A lone histidine stands out at this site, on a helical surface where charged side chains mingle with hydrophobic ones. The target is a hemerythrin domain-containing protein from Pigmentibacter, possibly just one domain of it, and the binder is a 72-residue minibinder that faces it with two helices. Every structure and binding effect described here is a computational prediction, not a measurement.

Target sequence: MDIIKKLINDHHNALALIEKLEKRTQKNDDKTQELVQKLYDEISLHAKSEEKALYKMCEKKNIKLRDIVLEGKIEHSLITRLLEKLISTTPGEDGKFKAILFVLKELLEHHALCDEEEELFPQIKKYFTERELIEMGKFFDDYKEELTVQ

Starting binder: QKMREENIAWYESALERLIRDYFEAKRDLKTARRLHEAREISEEELRRFEQKTREARKKVEQQLEKLDEVKQ

Backbone model:
Amino acid sequence: MDIIKKLINDHHNALALIEKLEKRTQKNDDKTQELVQKLYDEISLHAKSEEKALYKMCEKKNIKLRDIVLEGKIEHSLITRLLEKLISTTPGEDGKFKAILFVLKELLEHHALCDEEEELFPQIKKYFTERELIEMGKFFDDYKEELTVQ
Amino acid sequence: QKMREENIAWYESALERLIRDYFEAKRDLKTARRLHEAREISEEELRRFEQKTREARKKVEQQLEKLDEVKQ
């Protein structure tokens, strides 16, 4: 499986977790915290592995791809910061959890669906062969496993 | 601790607005690039959209740095 398909699958899974959390903004319980932690862990692992496997190759390929992925790194940092805040915020107390989740959803949708799936990934298909994309997919999985073992 | 938490909430609200401004600028720049390729706007007009997007991104980066300082 090529890296683009793996990344799209990760995006879908992350958005599904956010949808579950949207139904729990008033529920200060272990299940909600478990879902927030799972979202953080999955997005953090995805972002680090995407930067290492795909963004690094784009940076080397040409200036146009380089500029796009440098903005993507900034967006990963924004997403991670919001997730850290979400983990430390109590659901239902003053609406803060719901507000952070709303901003996180907007940022993740824009980053994943607009910037990557609609813009970056079609460009990548023009610059990399199918074999190269499959090799990046293998590296992406191997790097994720390496980060999880540590 | 109460003041620190209130400052963090203030910065998060500002961050939300700045992030929305950044994405709006990126959307506008995307449209401007298509119009420039079609020769419907000048290179000078395109550069203004590019600069607006860079400025919006810098404001987001600066707000993130302020949030990190407050959390310390």

Each round mutates the best design so far, the parent, and is judged against it.

## Round 1: an arginine on helix 2

Binder R57 rests against target I74. What does R57L do to recognition of the target? Predicted recognition looks essentially the same, so the parent stays. Leucine keeps I74 and also reaches target L78. These hydrophobic neighbours suit it, but the extra contact brings no evident benefit.

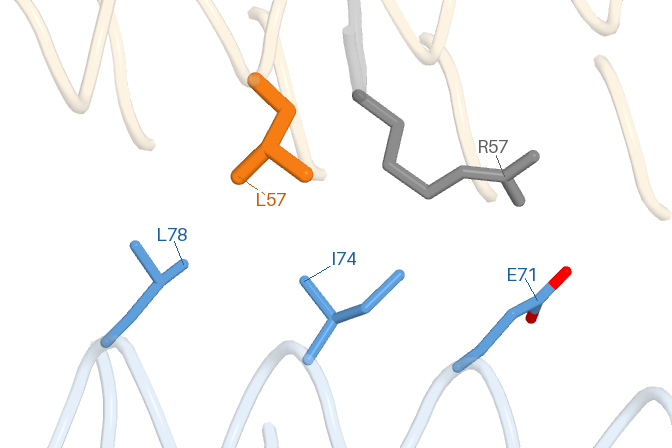
R57L beside target E71, I74 and L78, with the old side chain gray, the new one orange and target residues blue. Dashes in these pictures mark polar contacts in a single prediction; the description keeps to bonds found in a majority of the models.

## Round 2: one mutation per helix

Binder E16 grazes target F102 and V103, while binder L67 has no lasting contact. True or false: the E16D, L67Y variant binds less tightly than the parent? False; predicted binding is roughly equal, and neither mutation is kept. The binder shifts, with D16 against V103, Y67 against target K85 and its Y22 hydrogen-bonding to target E75. The new arrangement seems merely equivalent.

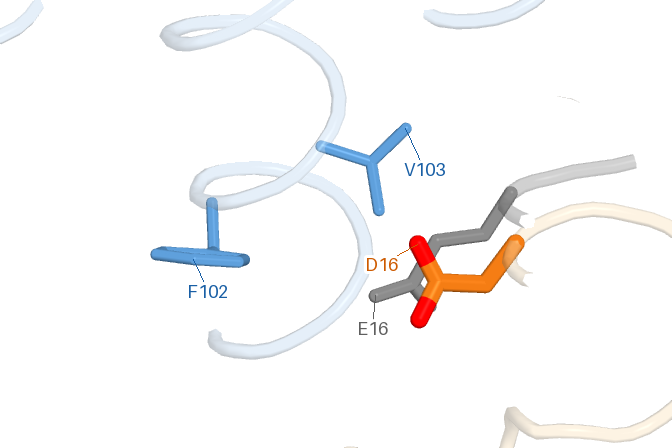
E16D with target F102 and V103.

## Round 3: a lysine near the end

Binder K71 has no regular partner on the target. How is binding affected by K71R? It isn't, really, in the prediction, and lysine stays. Arginine finds no partner either, as might be expected when the charge is unchanged. Elsewhere, binder Y22 lies against target E75 and hydrogen-bonds to it.

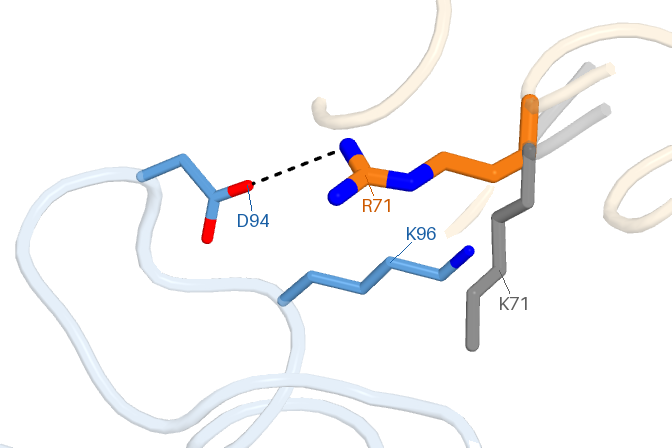
K71R with target D94 and K96, the old binder laid onto the new pose.

## Round 4: positions 19 and 71

Binder I19 sits against target V103, and binder K71 is still unpartnered. Do I19V and K71E together weaken or strengthen the association? They are predicted to strengthen it, and both enter the parent.

The smaller V19 only brushes V103, while the binder's new E71 forms salt bridges with target K85 and K96. Placing an acid between lysines is a plausible explanation, though neither mutation is tested alone. Binder Y22 again hydrogen-bonds to target E75, as it has before without benefit.

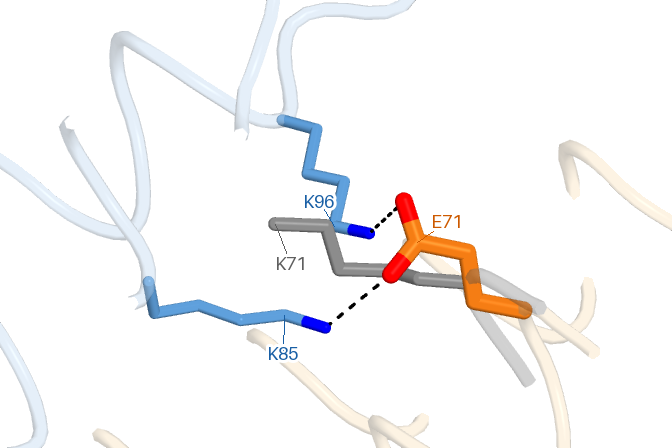
K71E with target K85 and K96, the old binder laid onto the new pose.

## Round 5: a leucine on helix 2

Binder L64 nestles against target R81 and L82. Can we work out the effect of L64D on recognition? Predicted recognition suffers, and leucine stays. The variant has no reliable modelled placement, so its contacts cannot be read. Aspartate might seem a match for R81, but it probably cannot replace a hydrophobic surface against L82 and the arginine's carbon chain.

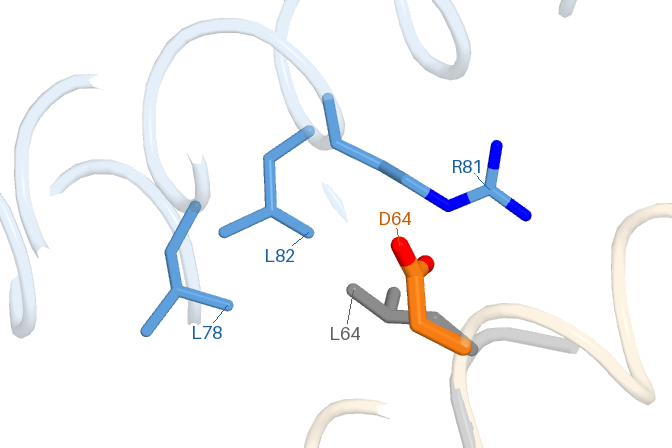
L64D with target L78, R81 and L82, the variant laid onto the earlier design's pose.

## Round 6: the neighbouring glutamate

Binder E65 makes only glancing contact with target R81. Is it true that E65D binds less tightly? No; it is predicted to bind more tightly and becomes the parent. D65 forms a salt bridge with R81, perhaps because the shorter side chain holds its charge in a better place. The same residue that fares poorly at position 64 suits position 65.

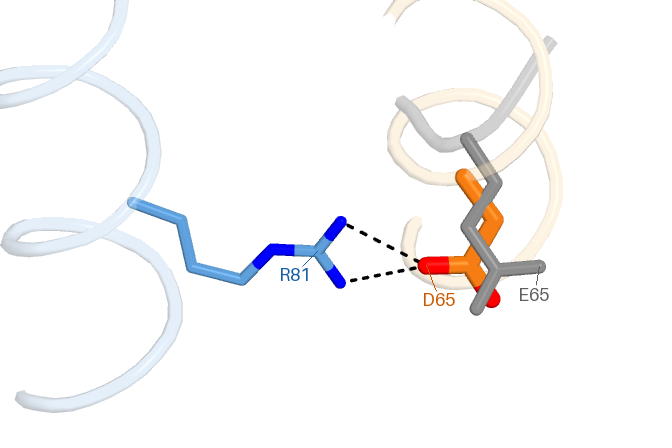
E65D with target R81.

## Round 7: early in helix 1

Binder E12 leans on target K96. How does binding respond to E12L? Positively, by prediction, and the mutation is carried forward. Leucine retains K96 and adds target A99, while binder V60 meets target L78. Much of a lysine side chain is hydrocarbon, so K96 and A99 probably offer a surface better covered by leucine than by an acid.

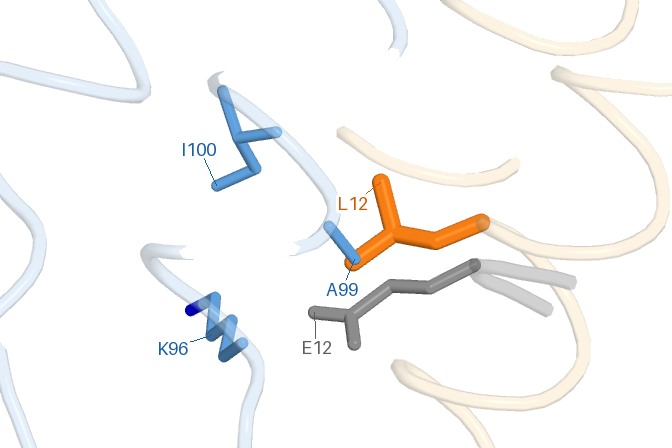
E12L with target K96, A99 and I100.

## Round 8: positions 12, 23 and 68

Binder L12 touches target K96 and A99, binder F23 covers target E106, L107 and H110, and binder D68 forms salt bridges with target R81 and K85. Does combining L12M, F23Q and D68V weaken or strengthen the association? It weakens the predicted association greatly, and all are discarded.

M12 trades K96 for target I100. Q23 touches and hydrogen-bonds to H110 but gives up E106 and L107, and V68 hardly reaches K85. Binder E16 no longer lies near the like charge of E106. Losing the D68 salt bridges is a likely cost, but the blame cannot be divided.

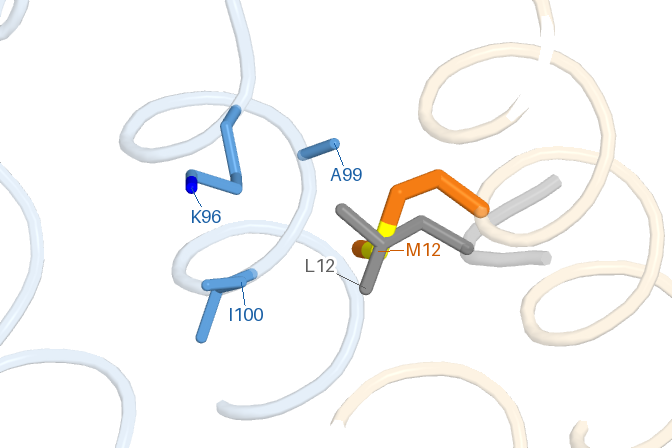
L12M with target K96, A99 and I100.

## Round 9: the phenylalanine alone

Binder F23 still spans target E106, L107 and H110. What might F23K mean for recognition? It looks essentially the same in the prediction, so the parent stands. Lysine lies along E106 and H110 and forms a salt bridge with E106. Binder Y22 takes up L107, and binder K30 pairs with target E118. These contacts may compensate for the missing ring.

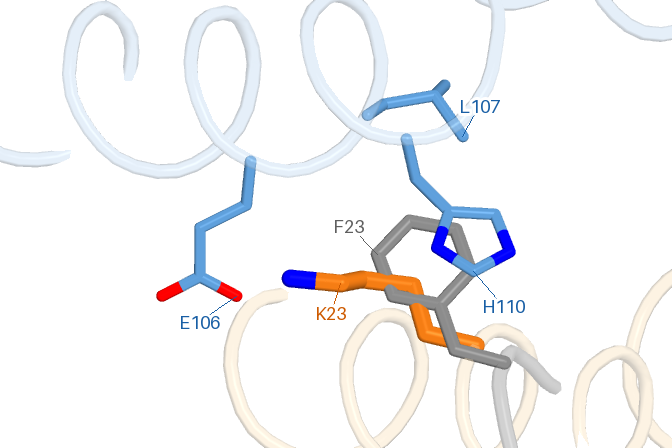
F23K with target E106, L107 and H110.

## Round 10: another side chain at 23

Start again from binder F23, against target E106, L107 and H110. True or false: F23I binds less tightly? False; predicted binding is tighter, and this is the new parent. Isoleucine keeps E106 and H110, binder Y22 contacts L107, and binder E16 and V19 settle against target V103. A compact side chain may let helix 1 seat more snugly.

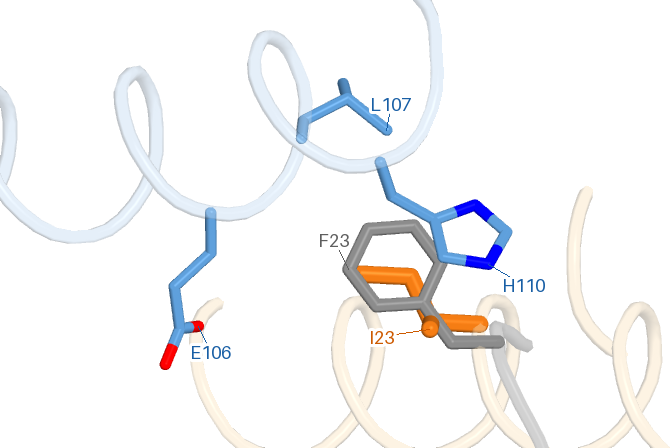
F23I with target E106, L107 and H110.

## Round 11: one turn further

Binder R27 just skims target H110. How is binding affected by R27D? Hardly at all, the prediction says, and arginine remains. D27 touches H110 and hydrogen-bonds to it, while binder K30 contacts target D115. Aspartate is a natural partner for histidine, but the bond may only repay the cost of displacing water.

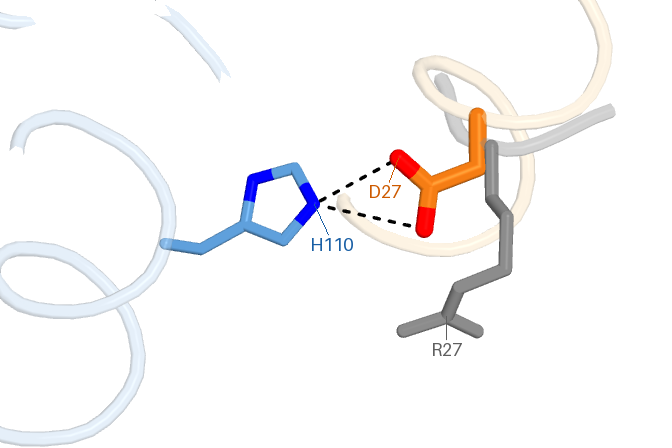
R27D with target H110.

## Round 12: a leucine on helix 1

Binder L15 lies against target V103. Does L15R weaken or strengthen the association? It sharply weakens the predicted association, so leucine stays. Arginine leaves V103 and scarcely reaches target I100. Binder I8 loses target K96, although binder R20 gains target F102. A long, charged side chain probably fits badly in this hydrophobic patch and unsettles the start of the helix.

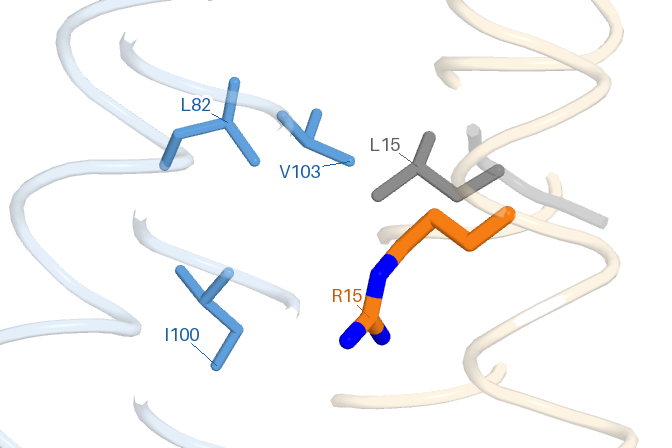
L15R with target L82, I100 and V103.

## Round 13: positions 64 and 67

Binder L64 now contacts target R81 and K85, and binder L67 also rests on K85. What should we expect of recognition with L64Q and L67V? Predicted recognition suffers, and both are dropped.

Q64 stays against R81 and hydrogen-bonds to the backbone of target L78, which binder E61 now touches, but it loses K85. V67 is almost out of reach of that lysine. As with aspartate earlier, a polar group at 64 may be a poor substitute for leucine, though this pair cannot establish that.

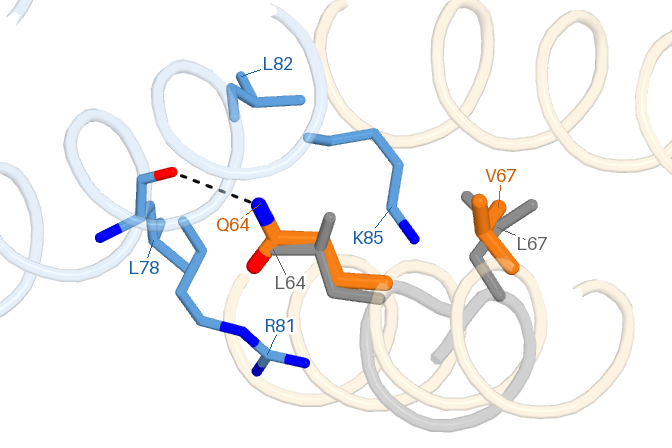
L64Q and L67V with target L78, R81, L82 and K85.

## Round 14: positions 8 and 57

Binder I8 contacts target K96, and binder R57 contacts target I74. Is it true that I8R with R57E binds less tightly? No; predicted binding is about equal, and the parent is retained. R8 brings a positive charge close to K96, E57 keeps I74, and binder K26 gains a salt bridge with target E71. Repulsion and attraction may cancel, or both may be small.

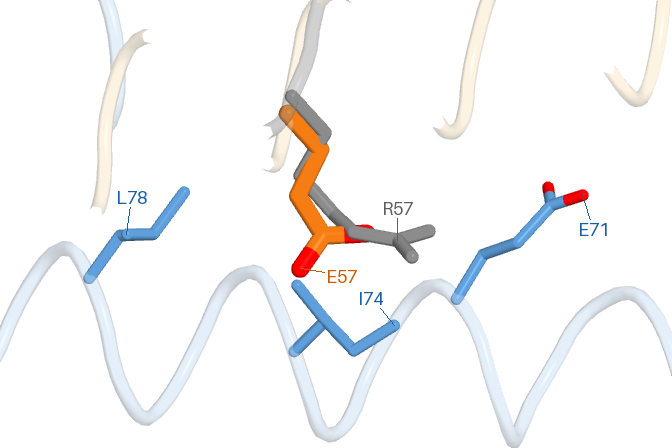
R57E with target E71, I74 and L78.

## Round 15: along one face of helix 1

Binder I23 touches target E106 and H110, binder R27 grazes H110, and binder K30 lies against target E119. How is binding affected by I23K, R27D and K30A together? Positively, in the prediction, and all three join the parent.

K23 keeps the isoleucine's neighbours and adds a salt bridge with E106, D27 hydrogen-bonds to H110, and A30 still touches E119. Binder K26 meets target D115 and binder L64 meets target L82, though binder E50 comes near the like charge of target D67. K23 and D27 each made little difference in earlier parents, so the gain may come from their combination, from A30, or from both.

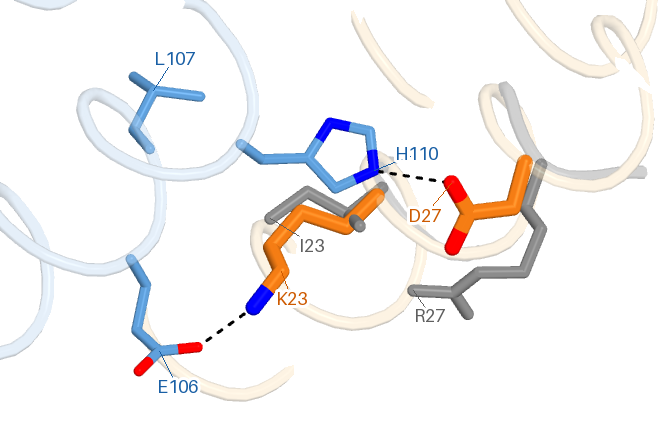
I23K and R27D with target E106, L107 and H110.

## Round 16: position 67 alone

Binder L67 rests on target K85. Does L67V weaken or strengthen the association? It is predicted to do neither, and leucine stays. Valine maintains the K85 contact, although binder L64 loses target L82. This tolerance points toward L64Q as the trouble in round 13, with the caution that the parent has since changed.

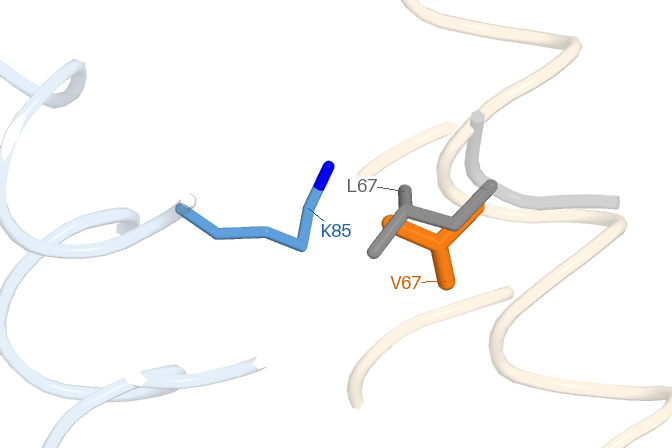
L67V with target K85.

## Round 17: back to position 57

In this parent, binder R57 touches target I74 and forms a salt bridge with target E71. What does R57K do to recognition? Predicted recognition suffers badly, and arginine is kept.

Lysine holds I74 but loses the salt bridge. Binder R33 pairs with target E71 instead, binder Y22 loses its hydrogen bond to that glutamate, and binder A30 leaves target E119. Binder E50 moves away from target D67, and the binder's own E71 lies against target K96. Leucine and glutamate were tolerated at 57 in parents lacking this salt bridge, so arginine may have become important only in the present arrangement. The contacts do not fully explain so large a loss.

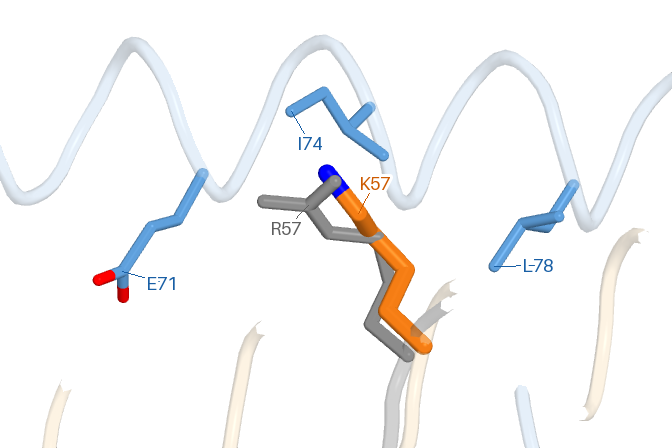
R57K with target E71, I74 and L78.

## What this target wants

The best design comes from round 15 and carries E12L, I19V, F23K, R27D, K30A, E65D and K71E. It is predicted to bind far better than the starting design, with a confidently modelled interface.

Final binder: QKMREENIAWYLSALERLVRDYKEAKDDLATARRLHEAREISEEELRRFEQKTREARKKVEQQLDKLDEVEQ

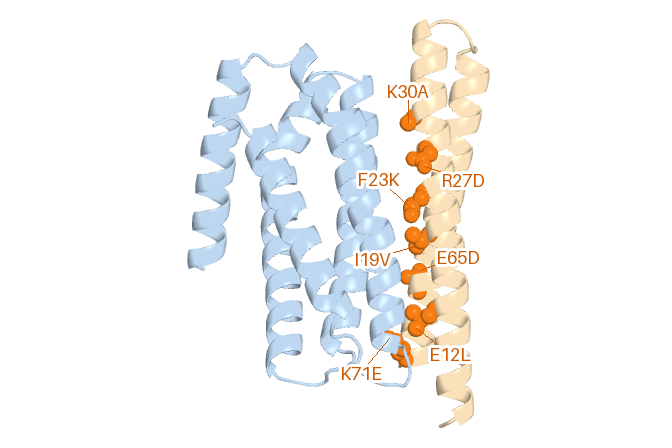
The final complex, with the target pale blue, the binder pale orange and side chains that differ from the start as orange spheres.

The predictions favor hydrophobic side chains at binder positions 12, 15 and 64: leucine against target K96 and A99, against V103, and against R81, L82 and K85, respectively. They also favor acids at binder 65, 68 and 71, facing the target's basic R81, K85 and K96, although only position 65 has its benefit isolated. Binder 67 accepts leucine or valine.

Around target E106 and H110, the predictions favor isoleucine over phenylalanine at binder 23, and better still lysine accompanied by D27 and A30. Binder Y22 and K26, never mutated, engage target E75 and its neighbours, while binder R57 reaches target E71 and I74.

The predictions argue against arginine at binder 15, aspartate and probably glutamine at 64, and lysine at 57 once arginine has its salt bridge. They also disfavor L12M, F23Q and D68V as a set. Above all, they favor choosing each side chain for its exact position, since a charged target residue can offer a hydrophobic flank as well as a charge.